Mutations in a nanobody modelled against a UPF0033 domain-containing protein

The starting design was a nanobody (VHH) that lay across helical, strand and loop segments of a UPF0033 domain-containing protein from Methanomicrobiales. All structures and binding outcomes here were predictions, unsupported by experimental affinity data.

Target sequence: MTKLELNVCGRSCPIPVLETRKKIREMAIGDELLIIVEYPPSKDNIIRFILRERHELCQIQEIDGKYHILIRKNGEINEPKISGFD

Starting nanobody sequence: QVQLQESGGGLVQAGDSLRLSCTTSGSNFIYLDMGWFRQAPGEEREFGASIDFDGITNYADSVKGRFTISRDNAKNTVYLQMNSLKAEDTAVYYCAASTTGRALSEGDYKYWGQGTQVTVSS

Modelled complex:
Amino acid sequence: MTKLELNVCGRSCPIPVLETRKKIREMAIGDELLIIVEYPPSKDNIIRFILRERHELCQIQEIDGKYHILIRKNGEINEPKISGFD
Amino acid sequence: QVQLQESGGGLVQAGDSLRLSCTTSGSNFIYLDMGWFRQAPGEEREFGASIDFDGITNYADSVKGRFTISRDNAKNTVYLQMNSLKAEDTAVYYCAASTTGRALSEGDYKYWGQGTQVTVSS
Repeated sequence: MTKLELNVCGRSCPIPVLETRKKIREMAIGDELLIIVEYPPSKDNIIRFILRERHELCQIQEIDGKYHILIRKNGEINEPKISGFD
Repeated sequence: QVQLQESGGGLVQAGDSLRLSCTTSGSNFIYLDMGWFRQAPGEEREFGASIDFDGITNYADSVKGRFTISRDNAKNTVYLQMNSLKAEDTAVYYCAASTTGRALSEGDYKYWGQGTQVTVSS
């Protein structure tokens, strides 16, 4: 497990999401990424991208006016065989 | 990290309606996938309904058309409106939450409430 950091403070849309996507492509399954972002719309876009890609949202903290978003790259989720999900 | 509290269960007659509520404590409700599961005595827990962080809903065939899941992000609350209740709907109903996006199975839900009893008499 490798822990990586990406600071996208000061970047305008769509750069924060694009940088996040690029960083995740470099990661192995199980690696963690800490994303630091200032702008609330960028925070929301990053988080929704992570969730739509089915990665794990581990933690969100606000520290000194910046959002710290911890995620884990996940290629493994539970099997989709529950009644009503198919 | 995420705490869930169900309410609204009770004893009703077949054909009645009942609304369950599940309130979350903690931050980040708007990013959670929420679900309702149920377990009748002697049976495995089964999926009832879900609503994801984008508001997309899914229902088990046995409740489709009768149950409606909804969320109120301002109140950190998810609801299950149950109409046209049948004796077969008698179960403990559990609220569940997932931090893995677009939950596809029961195992994706890592946070569970204690459950609320719904009993439907014929």

Residues were numbered sequentially along each chain, not by an antibody scheme. The binder's Y31 (CDR1), F53 and D54 (CDR2) faced a target helix running through D44, R48, L51 and R52. CDR3 met the target's strand at L57 and its loops at R54, P80 and F85, with binder framework residue F47 also reaching F85. Each variant was compared with the parent sequence, meaning the best design up to that point. Every mutation was in the binder.

F53→Y added a hydroxyl to a CDR2 ring that rested against the target's R48, L51 and R52. Predicted binding suffered. The variant could not be placed reliably, so a poor fit for the polar group was only a tentative explanation.

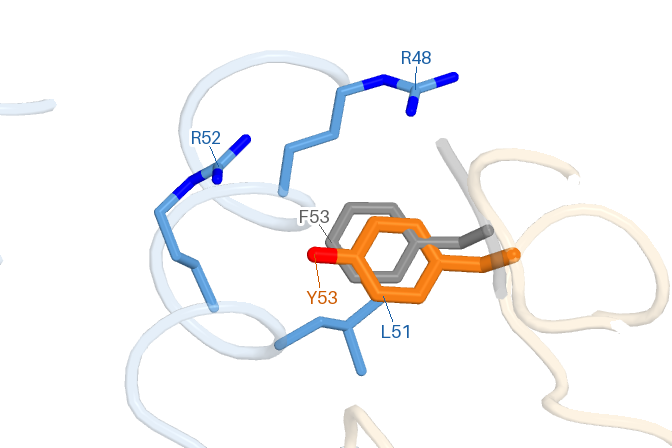
F53→Y beside target R48, L51 and R52, with the old side chain gray, the new one orange and target residues blue. Dashes in these pictures mark polar contacts in a single prediction; some don't hold up in repeat predictions, and the text doesn't count them.

R102→P/L104→I altered CDR3 residues that both touched target R54, with L104 also meeting target P80. Engineered into the parent sequence, the pair greatly loosened modelled binding. No dependable pose emerged. Proline and a β-branched side chain may have constrained the loop, but their effects could not be separated.

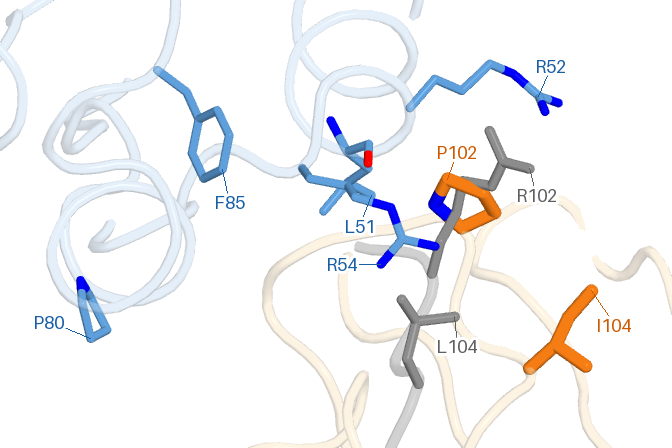
R102→P/L104→I with target R52, R54, P80 and F85.

S50→E replaced a CDR2 serine that only grazed target F85. Versus the parent sequence, this variant was probably the weaker binder. The glutamate formed a salt bridge with target K81, which perhaps did not repay the cost of fitting a larger, charged group there.

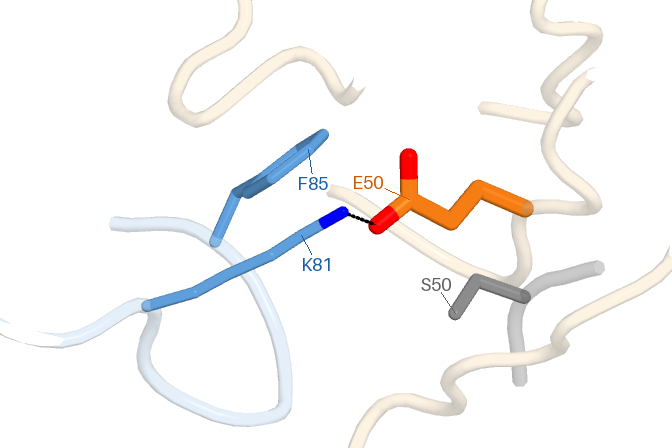
S50→E with target K81 and F85.

N28→S/G101→S changed a CDR1 residue lying against target I60 and a CDR3 glycine that brushed target L51, R54 and H55. Computed binding fell sharply, and the binder's position became uncertain. Either the shorter residue at 28 or the loss of glycine's backbone freedom could have been responsible.

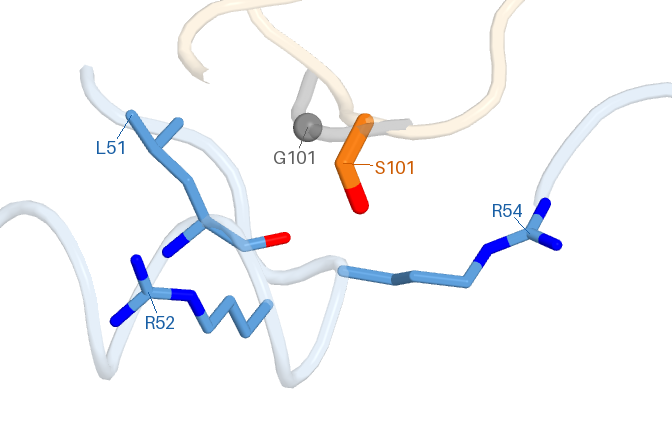
G101→S near target L51, R52 and R54, with the variant overlaid on the earlier pose.

T99→Y enlarged a CDR3 residue whose backbone hydrogen-bonded to that of target L57. The mutation was predicted to loosen binding severely. The complex was too uncertain to assign contacts, although a bulky ring might have prevented the close approach that backbone pairing requires.

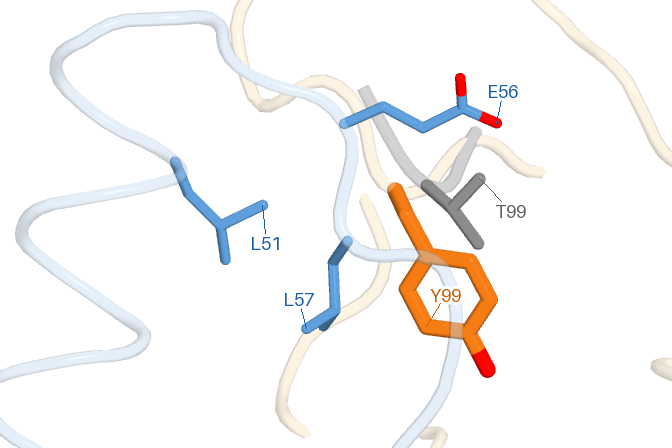
T99→Y near target L51, E56 and L57, with the variant overlaid on the earlier pose.

Y31→W/S105→Y changed CDR1 and CDR3 together. Y31 had hydrogen-bonded to target D44 and touched I47, R48, L51, L57 and I60, while S105 scarcely reached target F85. This variant was probably the stronger binder and became the parent sequence. W31 gave up the hydrogen bond and target I60 but covered the rest of the patch, and Y105 spread over target R54, I77, E79, P80 and K81.

The binder's T99, T100 and L104 also gained hydrogen bonds to target E56, N74 and the I82 backbone, respectively. Binder F53 lost target R52, binder D54 lost its salt bridge to target R48, and binder L104 left target R54. Broader aromatic coverage and a better seated CDR3 plausibly outweighed these losses, though neither mutation could be credited alone.

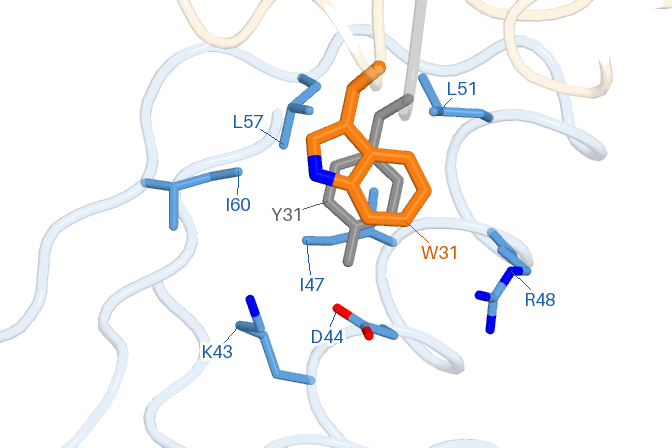
Y31→W with target D44, I47, R48, L51, L57 and I60.

G107→L added a side chain to a CDR3 glycine whose backbone hydrogen-bonded to target E79. Predicted binding was essentially unaffected, and the glycine was kept. Leucine leaned against E79 instead, apparently an even exchange for the hydrogen bond.

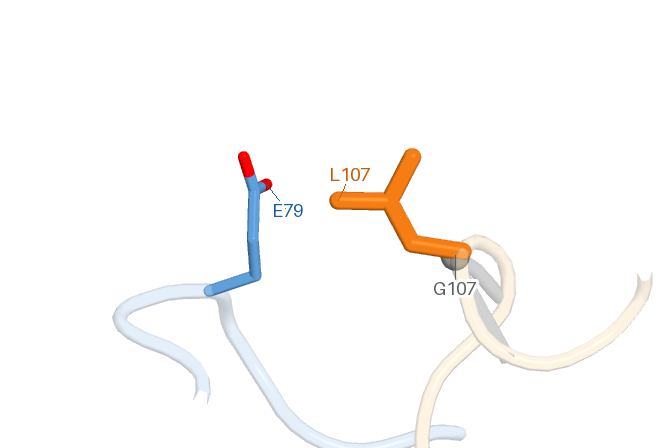
G107→L with target E79.

R102→W replaced a CDR3 arginine that lay along target R52 and R54, hydrogen-bonding to the backbone of R52 and, through its own backbone, to R54. The mutation loosened modelled binding by a wide margin. No trustworthy pose remained, possibly because a rigid indole could not copy arginine's flexible, polar reach.

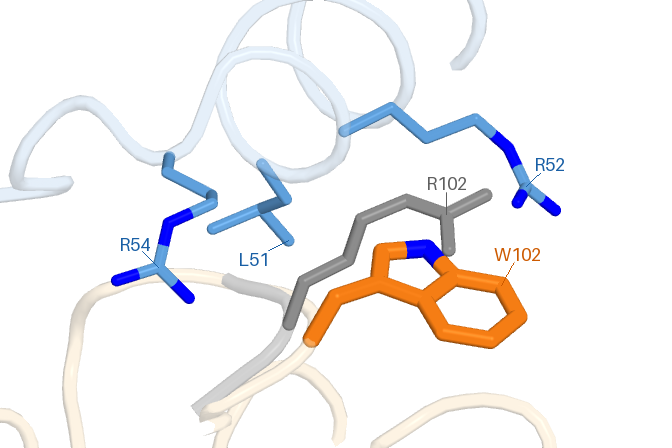
R102→W with target L51, R52 and R54.

R102→L put an aliphatic residue at the same site beside target R52 and R54. This variant was probably much the weaker binder. L102 touched target F49 instead, suggesting a shifted pose, and the binder's W31, T99 and T100 lost their contacts with target L57, E56 and N74. Together with the tryptophan result, this implied that arginine's polar tip helped to position the loop.

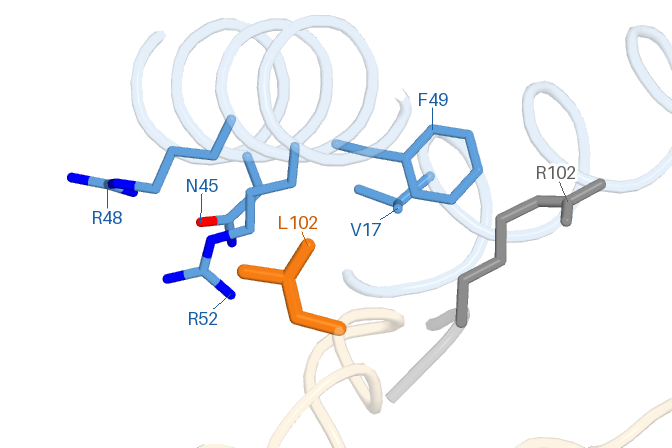
R102→L near target R48, F49 and R52, with the old binder overlaid on the new pose.

Y105→W enlarged the CDR3 ring that covered target R54, I77, E79, P80 and K81. Computed binding suffered heavily. Tryptophan kept these contacts except R54, while the binder's L104 and Y109 lost target K81 and I82. Binder F53 gained target R48, and binder K110 formed a salt bridge with target E56 but approached the like-charged R72. The larger ring seemed to have unsettled CDR3.

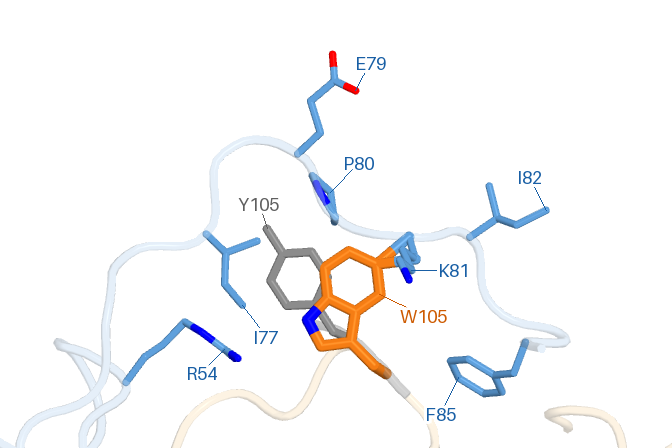
Y105→W with target R54, I77, E79, P80 and K81.

G107→D introduced an acid where the CDR3 backbone bonded to target E79. The mutation was predicted to weaken binding greatly. D107 made no lasting contact and binder T100 lost its bond to target N74, although the binder's F53 gained target R48 and Y105 bonded to the target's E79 backbone. Since leucine had been tolerated, repulsion from E79 was a likelier cause than size.

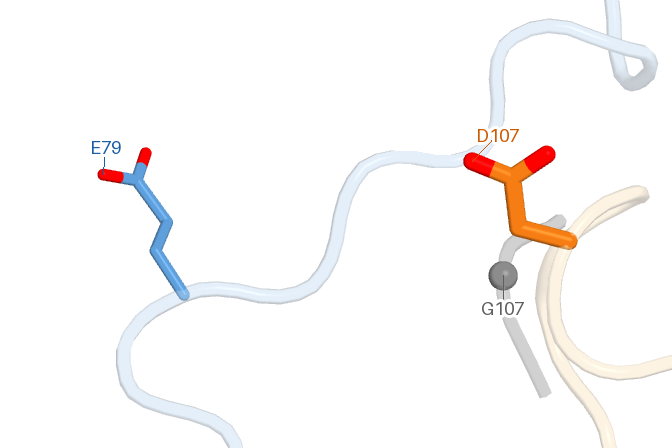
G107→D with target E79.

D108→Y replaced the CDR3 aspartate that formed a salt bridge with target R54. Versus the parent sequence, the variant was expected to bind far more weakly. It had no well-defined pose, consistent with the charge pair having anchored this part of the loop.

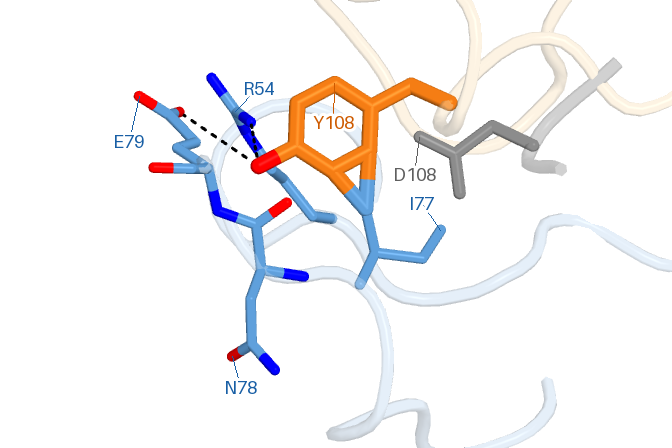
D108→Y with target R54, I77, N78 and E79.

S50→P changed the CDR2 serine at the edge of target F85. Modelled binding dropped steeply. Proline held no stable contact, and binder N58 lost its own contact with F85. As glutamate had also fared worse, the site appeared to suit a small residue that left the local backbone undisturbed.

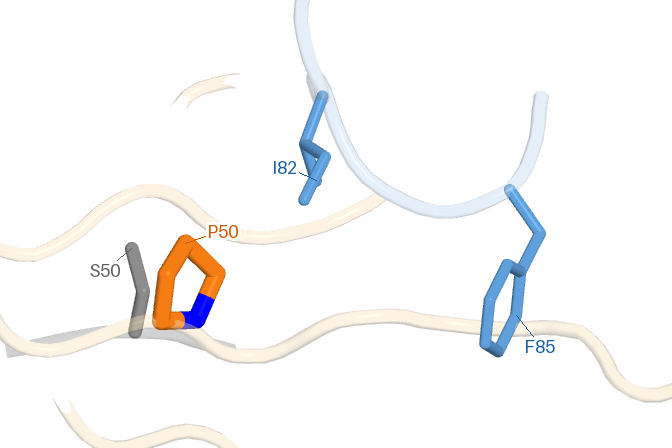
S50→P with target I82 and F85.

T100→F replaced a CDR3 threonine that touched target R54 and hydrogen-bonded to target N74. The mutation markedly loosened predicted binding. The ring met target H55, E56 and N74 but lacked the hydrogen bond and the R54 contact, suggesting that this polar surface favored a small hydroxyl-bearing residue.

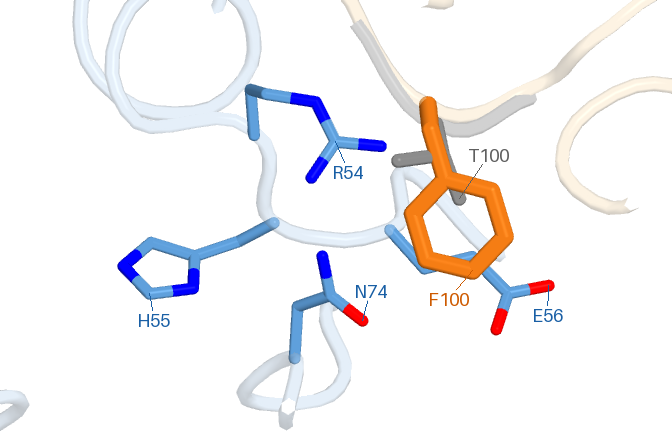
T100→F with target R54, H55, E56 and N74.

F53→Y/Y105→G altered the CDR2 ring touching target L51 and the CDR3 ring covering target R54 and the loop around P80. This variant was probably far weaker than the parent sequence. Y53 still met L51, but G105 made no persistent contact. The binder's F47, T100 and R102 lost target I82, N74 and R52, while its L104 regained target R54 and its K110 paired with target E56, close to R72. Removing the ring at 105 was a plausible cause, but F53→Y had been unfavorable alone in the starting design and may have contributed.

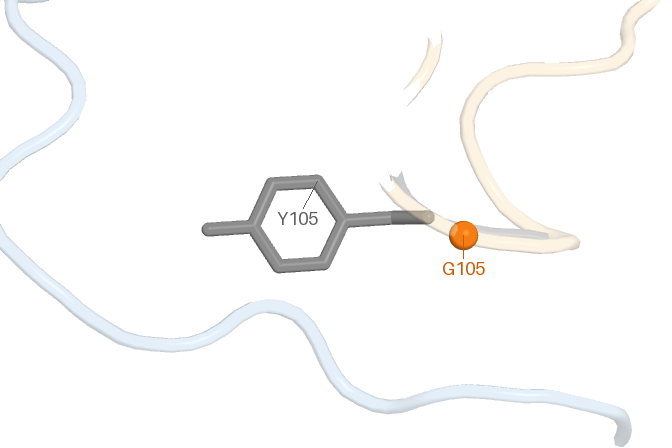
Y105→G, with the old binder overlaid on the new pose and no target residue near enough to draw.

G101→W/L104→E changed the CDR3 glycine skimming target L51, R54 and H55 and the leucine that touched target K81 and F85 and paired backbones with I82. Predicted binding suffered badly, and no pose was credible. Crowding at 101 or the new charge at 104 could each have accounted for this.

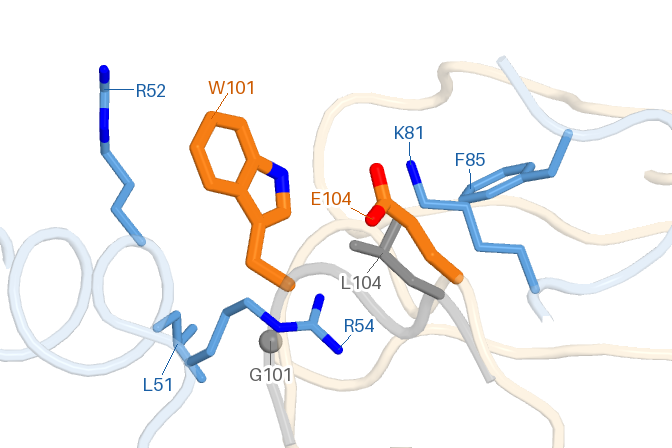
G101→W/L104→E with target L51, R52, R54, K81 and F85.

L104→Q placed a neutral amide at that CDR3 site beside target K81, I82 and F85. The mutation tightened modelled binding and was carried into the parent sequence. Glutamine kept leucine's contacts, including the backbone bond, and binder F53 regained target R48. A polar end may have suited the neighboring lysine, although the contacts alone did not establish why.

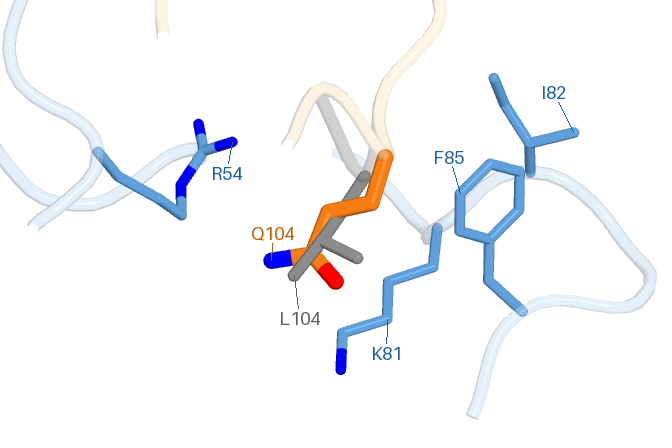
L104→Q with target R54, K81, I82 and F85.

W31→F shrank the CDR1 ring that spanned target D44, I47, R48, L51 and L57. This variant was probably a much weaker binder. Phenylalanine kept target I47, L51 and L57 and reached I60, but lost D44 and R48, and binder F53 lost target R48 too. Tyrosine and tryptophan had both reached that polar end of the patch, which suggested that it mattered.

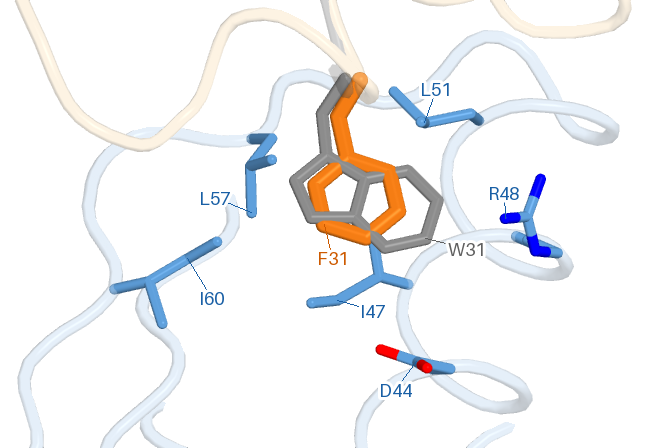
W31→F with target D44, I47, R48, L51, L57 and I60.

D54→E lengthened the CDR2 acid that formed a salt bridge with target R52. Predicted binding improved, and the mutation was retained. The same salt bridge formed, so the contacts did not explain the gain, though the extra methylene may have eased its geometry.

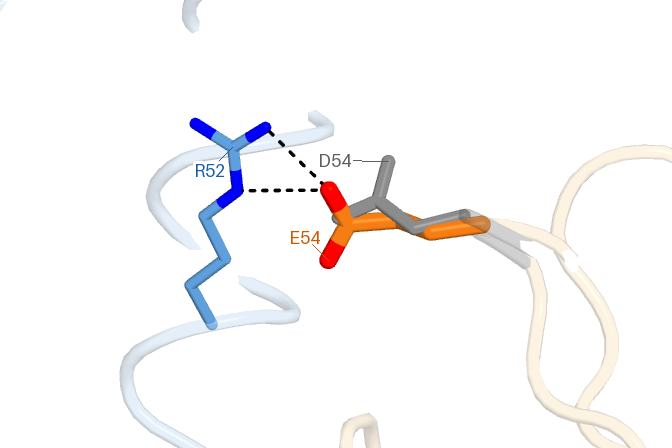
D54→E with target R52.

The best design overall carried Y31→W/D54→E/L104→Q/S105→Y. It had a confidently modelled interface and was predicted to bind far better than the starting design.

Final nanobody sequence: QVQLQESGGGLVQAGDSLRLSCTTSGSNFIWLDMGWFRQAPGEEREFGASIDFEGITNYADSVKGRFTISRDNAKNTVYLQMNSLKAEDTAVYYCAASTTGRAQYEGDYKYWGQGTQVTVSS

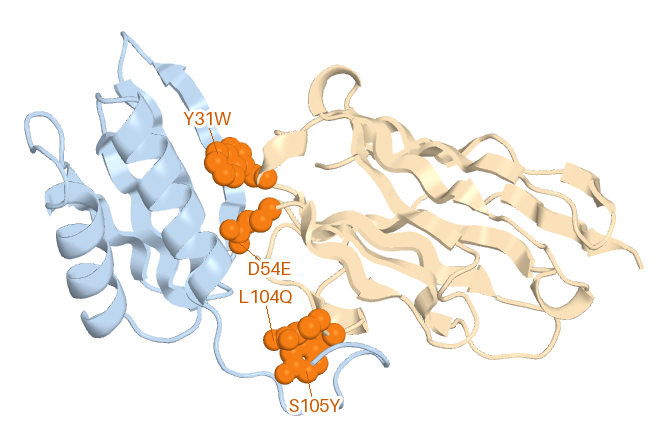
The final complex, with the target pale blue, the binder pale orange and the side chains that differ from the start as orange spheres.

Against the target's helix, the predictions favored a broad aromatic at binder position 31, with tryptophan spanning target D44 to L57. They also favored phenylalanine at binder position 53, over target R48 and L51, and glutamate at 54, opposite target R52. In CDR3, they favored small threonines at 99 and 100 to bond with target E56, L57 and N74, arginine at 102 along target R52 and R54, and aspartate at 108 to pair with target R54. The target's loop from I77 to F85 was best met by glutamine at binder position 104 and tyrosine at 105.

The predictions disfavored bulky rings at binder positions 99, 100 and 108, hydrophobic replacements at 102, phenylalanine at 31, tyrosine at 53, tryptophan at 105, glutamate or proline at 50, and an acid at 107 beside target E79. Glycine seemed the prudent choice at 101, although it was changed only alongside other mutations.